Near the middle of this binding site sits a lysine, the last residue of the target's chain and the only positively charged side chain in a patch otherwise rich in acid. Aspartates lie around it, along with a tyrosine, a phenylalanine and a methionine, so a binder here meets a mostly negative surface with some greasy footholds and one place where a negative charge of its own is welcome. The target is the acyl carrier protein from a Clostridiaceae bacterium, a member of the family that carries growing acyl chains during fatty acid synthesis. Its sequence, as modelled, is: MSSQEIFEEIRELIADQLGLEEENITMDSNIIDDLNADSLDIVDIVVTIENEYDISIPDEDAQRLATVGDAVDFIYQQNK

The binder is a nanobody, a single antibody domain that reaches its target through three loops, CDR1, CDR2 and CDR3. Its residues are numbered sequentially along the chain shown, not by an antibody scheme. The starting design is: EVQLVESGGGLVQAGGSLRLSCVASGIILELVAMAWYRQPPGNERDWVATILAGRIDYADSVKGRFTVSRDNAKNTLYLQMNSLEPEDTATYYCWDEDNEIWGQGTLVTVSS

Structure prediction before any mutation:
């Protein structure tokens, strides 16, 4: 699965979870600072990603996923 | 159609530096997993570095000497090569991992 396809899916997922417009979400978007996610939003996003991509995201790795691009990169590396 | 054009190769003395460029069209480099590879004469292509979003990974043989960067406004990927050694002599390629597209390559020759 290409990194661009992952980005498009993650953008849609985050937009749905946070009630945002996809157009305002970029690779550089900080999930907390730019997209205003709270701690419950982060847990929900991580769980949704784990289920959608059938992967495990340990808490240590989840804490390093600050931007949308960080999430895309993590998913991309798991599917290599 | 995706195109990658490398440039900046040439002849350099050991200990020298070169900066390679890979200009892309048909893709947005920021959204794509990109890599640098090199092919020493008579050998297979070896992985040099990969970049996706803000993450850059390097082969052990080039860590600390080579630096990858990207200029999103120019849609250009760079490879800064410092402290060059004769063993770095190769044709260098940029690689679009998502679309599986190679550039034409640029030759780097490091003389002792």
């Amino acid at each position: 699965m290409s990194s661009q396809e992952i980005f498009e899916e993650i953008r849609e997922l985050i937009a749905d979870q946070l009630g945002l417009e996809e157009e305002n979400i970029t690779m550089d978007s900080n999930i907390i600072d730019d997209l205003n996610a709270d701690s419950l939003d982060i847990v929900d996003i991580v769980v949704t990603i784990e289920n959608e991509y059938d992967i495990s995201i340990p808490d240590e790795d989840a804490q390093r996923l600050a931007t949308v691009g960080d999430a895309v990169d993590f998913i991309y590396q798991q599917n290599k | 159609e995706v195109q990658l054009v490398e440039s900046g190769g040439g002849l350099v003395q050991a200990g020298g530096s070169l900066r390679l460029s890979c200009v892309a069209s048909g893709i947005i480099l920021e959204l794509v997993a990109m890599a640098w590879y090199r092919q020493p004469p008579g050998n297979e292509r070896d992985w040099v570095a990969t970049i996706l979003a803000g993450r850059i990974d390097y082969a052990d043989s080039v860590k600390g000497r080579f630096t990858v960067s990207r200029d999103n406004a120019k849609n250009t990927l760079y490879l800064q090569m410092n402290s060059l050694e004769p063993e770095d002599t190769a044709t260098y390629y940029c690689w679009d991992e998502d679309n599986e597209i190679w550039g034409q390559g640029t030759l780097v020759t490091v003389s002792s």

The structures described here are modelled, and each verdict comes from predicted interface scores, not from measured affinities.

In the starting model, CDR1 lies over the target's S3, Q4, F7 and M27. L31 and A33 both hydrogen-bond to S3 through their backbones, while E30 sits close to D28, a pairing of like charges. In CDR2, L52 rests against S3, D73 and Y76, A53 touches G69, and R55 forms a salt bridge with D73. In CDR3, E97 reaches Y76 and K80, and D98 hydrogen-bonds with S3 and with the backbone of Q4.

The first step makes two edits together in CDR2, L52D and A53D. The pair scores below the starting design, which remains the best design so far. The binder's L52 had lain against the target's S3, D73 and Y76, and A53 against G69; with both changed, the model offers no trustworthy placement for either aspartate. A likely reason is charge, since both edits add negative groups to a site that already holds D70 and D73. The two cannot be judged separately.

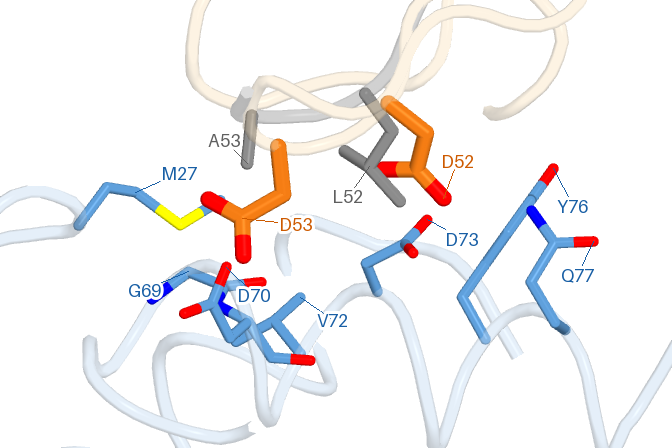
Close-up of L52D and A53D laid onto the earlier design's pose, with the old side chains in gray, the new ones in orange and the target's residues, among them G69, D73 and Y76, in blue. The close-ups each come from a single predicted structure, whose polar contacts are dashed; only those that persist from model to model count as bonds in the text.

The next step is V32F, in CDR1. It scores below the best design so far, and V32 stays. The valine had only marginal contact with the target's S3 and Q4, and the position of the phenylalanine is not reliably predicted. Perhaps a large aromatic ring is simply too bulky beside these two small-to-medium polar residues.

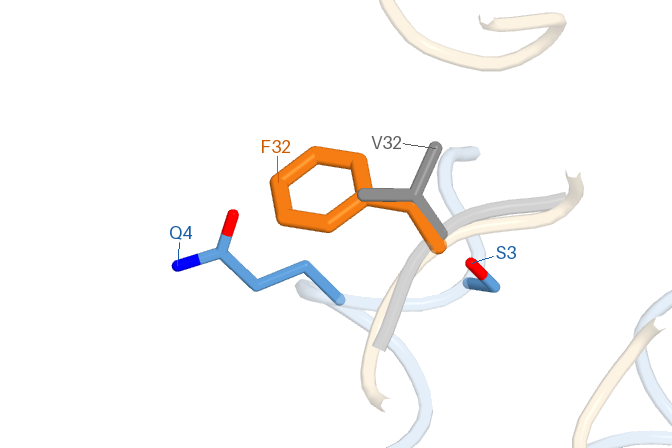
Close-up of V32F beside the target's S3 and Q4.

L52I returns to CDR2 with a much gentler change, one branched aliphatic side chain for another of the same size. It too scores below the best design so far and is not kept. Leucine's contacts with S3, D73 and Y76 are known, but the model gives no dependable view of what isoleucine does in their place. The two differ only in where the side chain branches, so the inference is that this spot is sensitive to shape as well as to greasiness.

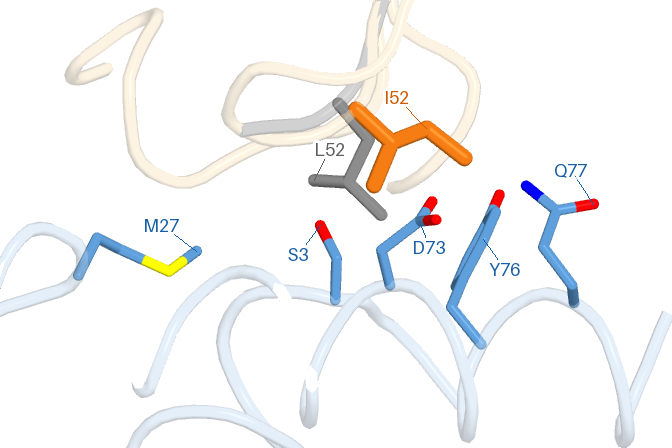
Close-up of L52I laid onto the earlier design's pose, near the target's S3, D73 and Y76.

The following step pairs L31I in CDR1 with R55N in CDR2. Together they score above the best design so far, and both are carried forward. At position 31 the isoleucine keeps the backbone hydrogen bond to S3 and the contacts with F7 and M27, and now also lies against Q4, though the backbone pairing with Q4 is no longer seen. At position 55 the arginine's salt bridge with D73 disappears; the asparagine still touches D73 and hydrogen-bonds with D70. The exchange of contacts is mixed, and nothing here shows which edit is expected to help.

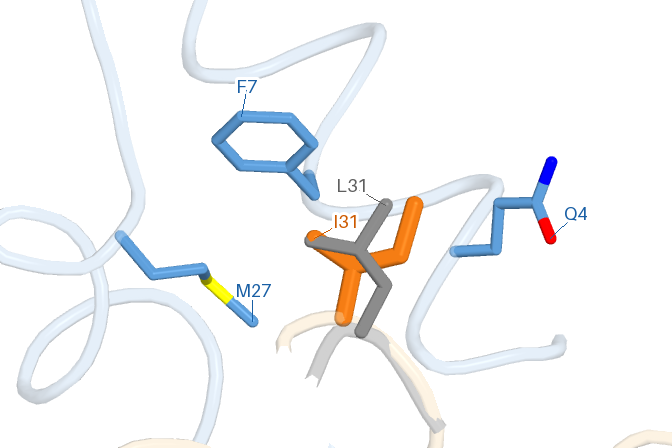
Close-up of L31I near the target's Q4, F7 and M27.

L52M puts a longer, unbranched side chain at the CDR2 position already seen with isoleucine and aspartate. It scores far below the best design so far, so L52 stays again. The leucine's contacts with S3, D73 and Y76 are replaced by a methionine whose placement is uncertain. Methionine is greasy too, which suggests that hydrophobic character alone does not satisfy this position.

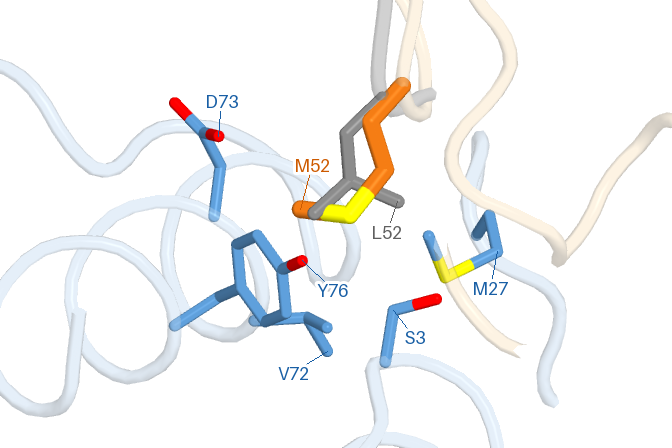
Close-up of L52M near the target's S3, D73 and Y76.

G54R replaces a CDR2 glycine, which has no side chain to offer, with a long, positively charged one. It scores far above the best design so far and is carried forward. The glycine had made no lasting contact with the target; the arginine forms a salt bridge with D70. Opposite charges meeting on an acidic surface are the probable reason, and because this edit stands alone, the predicted gain belongs to it.

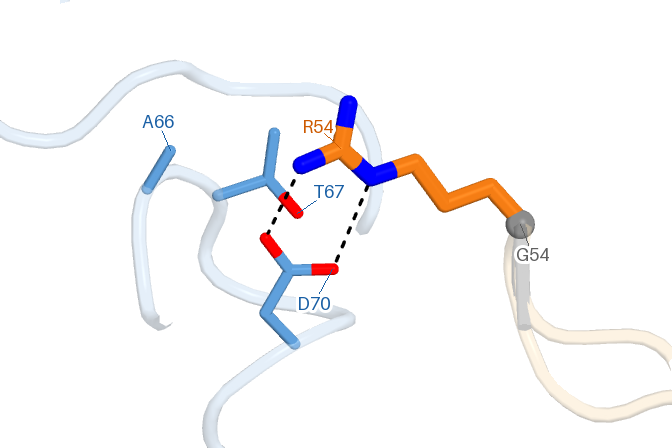
Close-up of G54R near the target's A66, T67 and D70.

Two edits come next, I31L in CDR1 and I56L in CDR2. The pair scores far below the best design so far, and neither is kept. The leucine at 31 still hydrogen-bonds to S3 through its backbone and still touches F7, but the backbone pairing with Q4 and the side-chain contacts with Q4 and M27 are gone. Position 56 makes no lasting contact with the target either way. The lost contacts at 31 may matter, yet the pair leaves open how much each edit is expected to hurt.

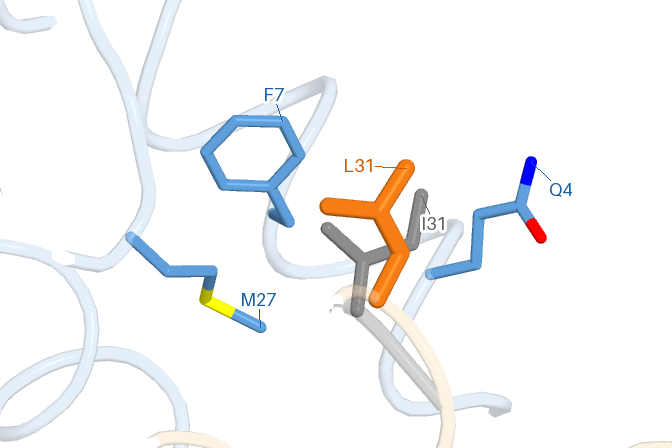
Close-up of I31L near the target's Q4, F7 and M27.

N55R puts arginine back at position 55 in CDR2, now beside R54. It scores level with the best design so far, which is left unchanged. The asparagine had rested against D73; the arginine does the same and adds a salt bridge with it, while the neighbouring A53 loses its contact with M27. A second positive charge so close to R54 may bring little extra, which would fit a salt bridge that fails to raise the score.

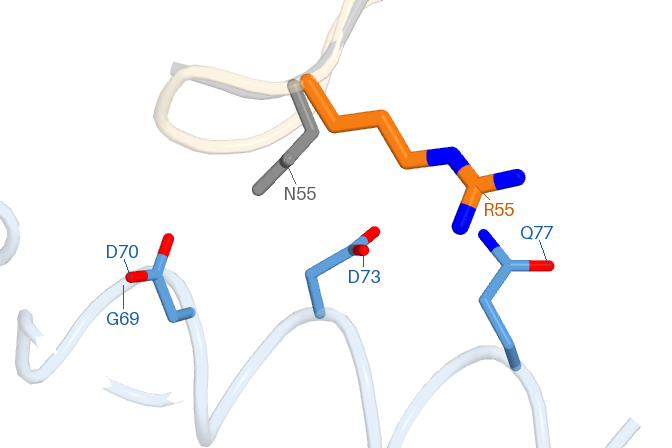
Close-up of N55R near the target's D70 and D73.

I31L appears again, this time together with R54S in CDR2. The pair scores below the best design so far, and both edits are dropped. Here leucine keeps every contact isoleucine had, with S3, Q4, F7 and M27. The visible change is at 54, where the arginine's salt bridge with D70 gives way to a serine that only grazes D28. The contacts therefore point towards the lost charge, although the pairing prevents a firm assignment.

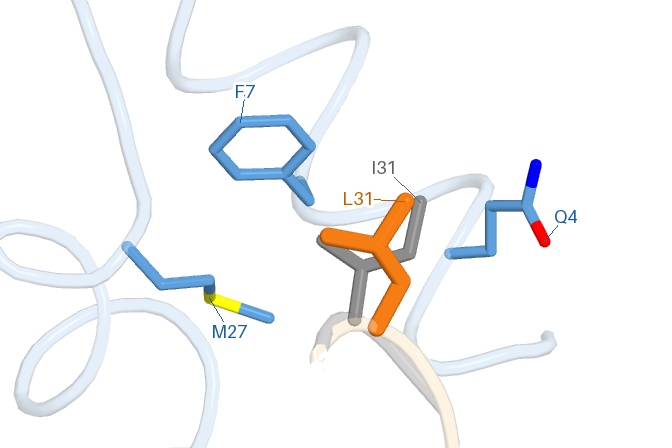
Close-up of I31L near the target's Q4, F7 and M27.

E97Q, in CDR3, removes a negative charge while barely changing the side chain's size. It scores below the best design so far, so E97 stays. The glutamate had lain against Y76 and formed a salt bridge with K80; the glutamine hydrogen-bonds with Y76 but has no salt bridge to give. Elsewhere, N55 gains a hydrogen bond with D73, which evidently does not make up the difference. Loss of the charge opposite K80 is the simplest inference.

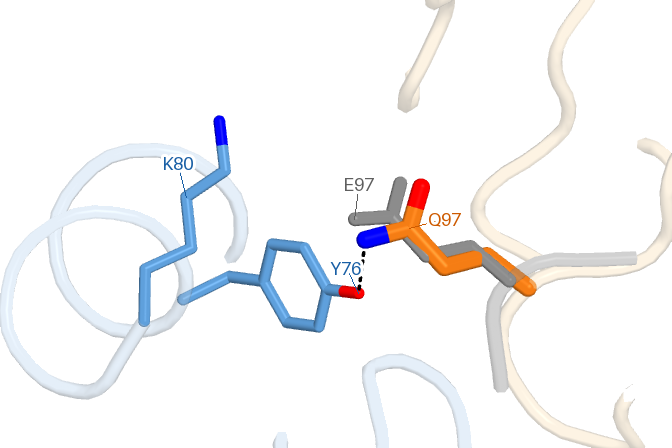
Close-up of E97Q near the target's Y76 and K80.

E97T, at the same CDR3 position, both removes the charge and shortens the side chain. It also scores below the best design so far and is not kept. The threonine has only slight contact with Y76 and none listed with K80, and in CDR1 the backbone pairing between I31 and Q4 disappears. As with glutamine, the missing negative charge is a plausible cause.

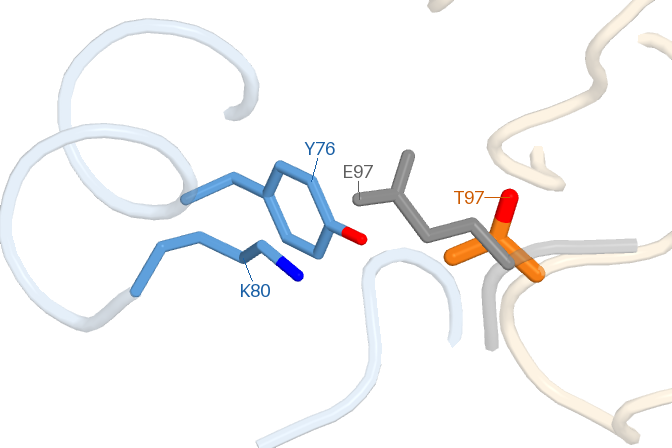
Close-up of E97T near the target's Y76 and K80.

R54Q, in CDR2, swaps the arginine for a polar but uncharged side chain. It scores below the best design so far, and R54 remains. The salt bridge with D70 is lost, and the glutamine hydrogen-bonds with D28 instead. With no other edit present, this step suggests that a neutral hydrogen bond is a poor substitute for a positive charge here.

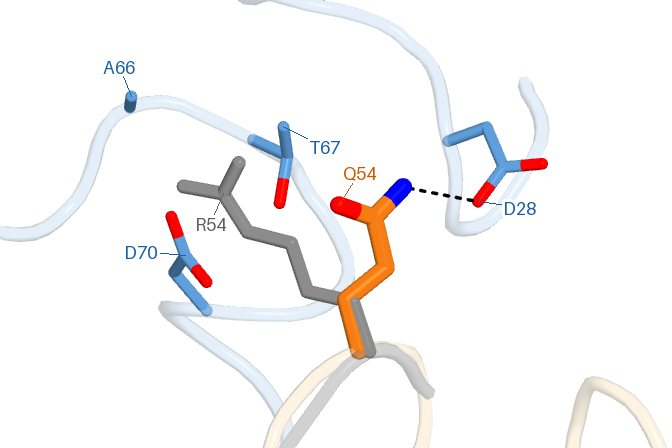
Close-up of R54Q near the target's D28 and D70.

V32S returns to CDR1 with a small polar side chain. It scores above the best design so far and is carried forward. The valine had made only fleeting contact with S3 and Q4; the serine hydrogen-bonds with Q4. Other contacts are lost: the backbone pairing of I31 with Q4, the touch of A53 on M27, and the hydrogen bond from D98 to the backbone of Q4. A small polar group beside a polar glutamine is a reasonable explanation, though the contact list as a whole does not show a clear gain.

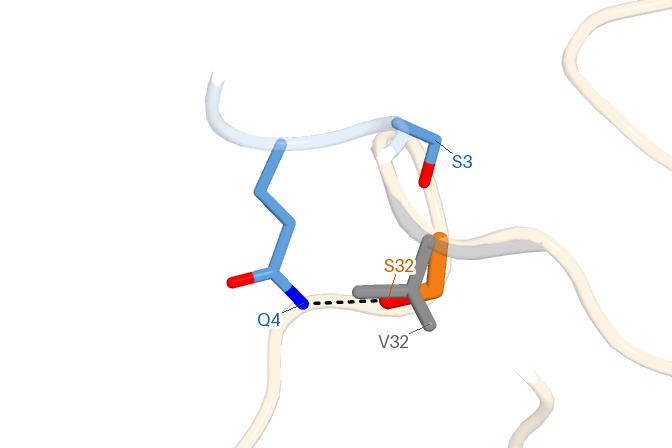
Close-up of V32S near the target's S3 and Q4.

I31L and R54S are combined once more, now with S32 in place. The pair again scores below the best design so far, and neither is kept. Leucine matches isoleucine contact for contact at S3, Q4, F7 and M27, and A53 regains its touch on M27. R54, however, gives up its salt bridge with D70 for a serine that hardly meets D28. The likeliest reading is again the missing positive charge, in keeping with R54Q alone.

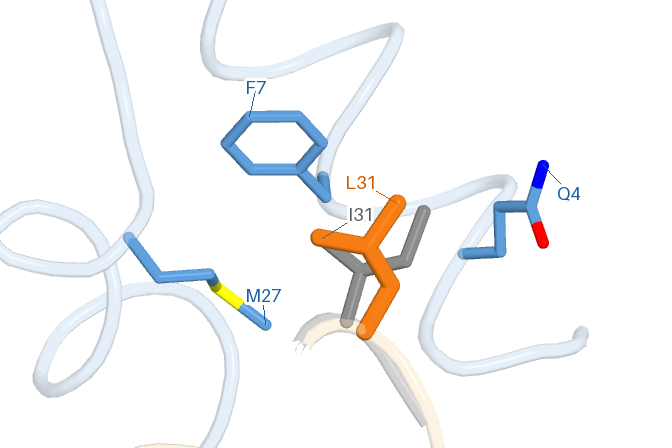
Close-up of I31L near the target's Q4, F7 and M27.

I31V in CDR1 is joined by T50I in CDR2. The pair scores far below the best design so far and is set aside. The isoleucine had covered Q4, F7 and M27, while T50 had no lasting contact with the target; neither replacement can be placed with confidence. Valine is smaller and might cover less of the greasy patch, but the contacts do not explain the size of the drop, nor which edit causes it.

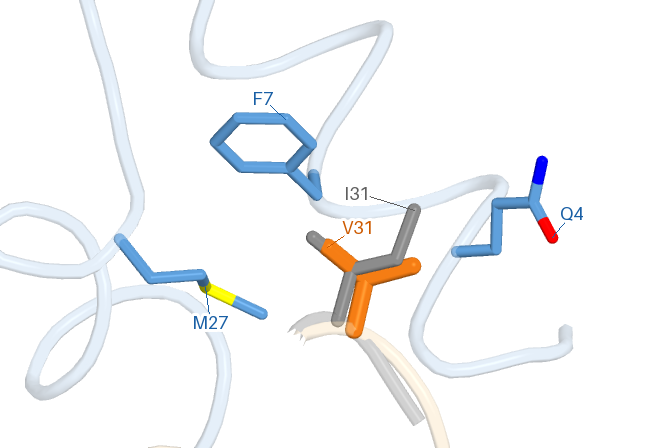
Close-up of I31V near the target's Q4, F7 and M27.

A53N, in CDR2, exchanges a small side chain for a larger polar one. It scores far below the best design so far, and A53 stays. Taken alone, the new residue looks well connected: it touches M27 and G69 and hydrogen-bonds with the backbone of G69, where alanine had only touched G69. Its neighbours change, though. R54 shifts its salt bridge from D70 to D28, and N55 loses its hydrogen bond with D70. The added bulk may disturb these contacts, at a predicted cost greater than the local gain.

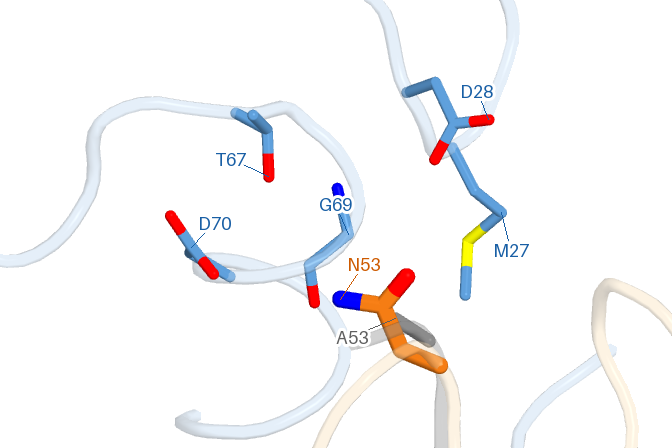
Close-up of A53N near the target's M27, D28, G69 and D70.

I31L and N55R are made together, restoring the starting residues at both positions. The pair scores level with the best design so far, which therefore stands. Leucine keeps the contacts with S3, Q4, F7 and M27, and the arginine trades the hydrogen bond with D70 for a salt bridge with D73. One polar contact replaces another, which may be why the score hardly moves.

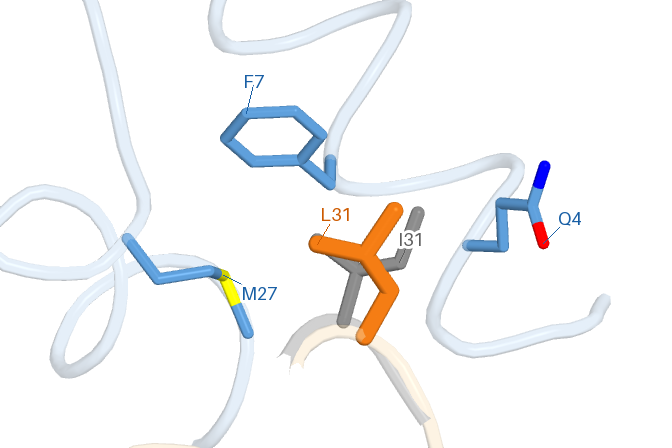
Close-up of I31L near the target's Q4, F7 and M27.

The best design overall is the one carrying L31I, V32S, G54R and R55N, and it scores far above the starting design. Its sequence is: EVQLVESGGGLVQAGGSLRLSCVASGIILEISAMAWYRQPPGNERDWVATILARNIDYADSVKGRFTVSRDNAKNTLYLQMNSLEPEDTATYYCWDEDNEIWGQGTLVTVSS

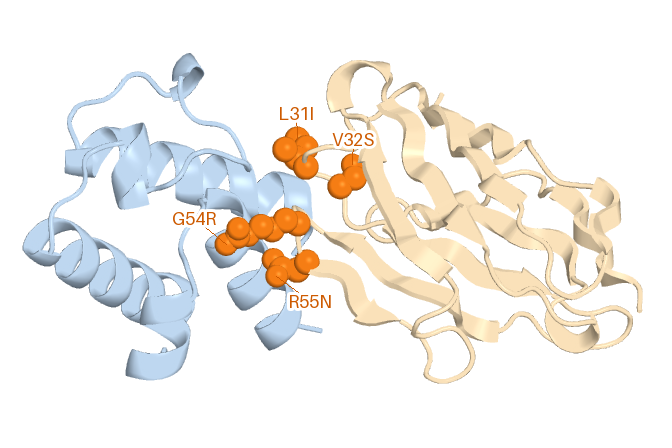
The whole final complex, with the target in pale blue, the binder in pale orange and the side chains that differ from the start as orange spheres.

What the predictions favor on this target is, above all, charge placed opposite charge. Position 54 calls for a long, positive side chain that can meet D70: arginine brings a large predicted gain over glycine, glutamine alone falls short, and serine falls short in both pairs that contain it. Position 97 calls for a negative one, facing K80 and Y76, since neither glutamine nor threonine matches glutamate.

Fit matters as much in the middle of the interface. Position 52 favors leucine against S3, D73 and Y76; isoleucine and methionine both score lower, as does aspartate in its pair. Position 53 favors small alanine beside G69; asparagine is expected to hurt badly, and aspartate fares poorly in company with L52D. Position 32 favors a small polar residue near Q4, with serine above valine and phenylalanine below it.

Positions 31 and 55 are less settled. A greasy isoleucine or leucine at 31 can cover Q4, F7 and M27, and valine was seen only alongside T50I. Asparagine and arginine at 55 score about alike in the later designs, so the earlier gain from L31I with R55N cannot be pinned on either. A33 and D98, which hold S3, were never varied, and neither was E30, whose negative charge near D28 remains an open question.

The things to avoid are extra negative charge beside D70 and D73, bulk at 32 or 53, and the loss of charge at 54 or 97. A53N adds a caution: a new hydrogen bond is no guarantee of a better predicted interface if neighbouring contacts shift.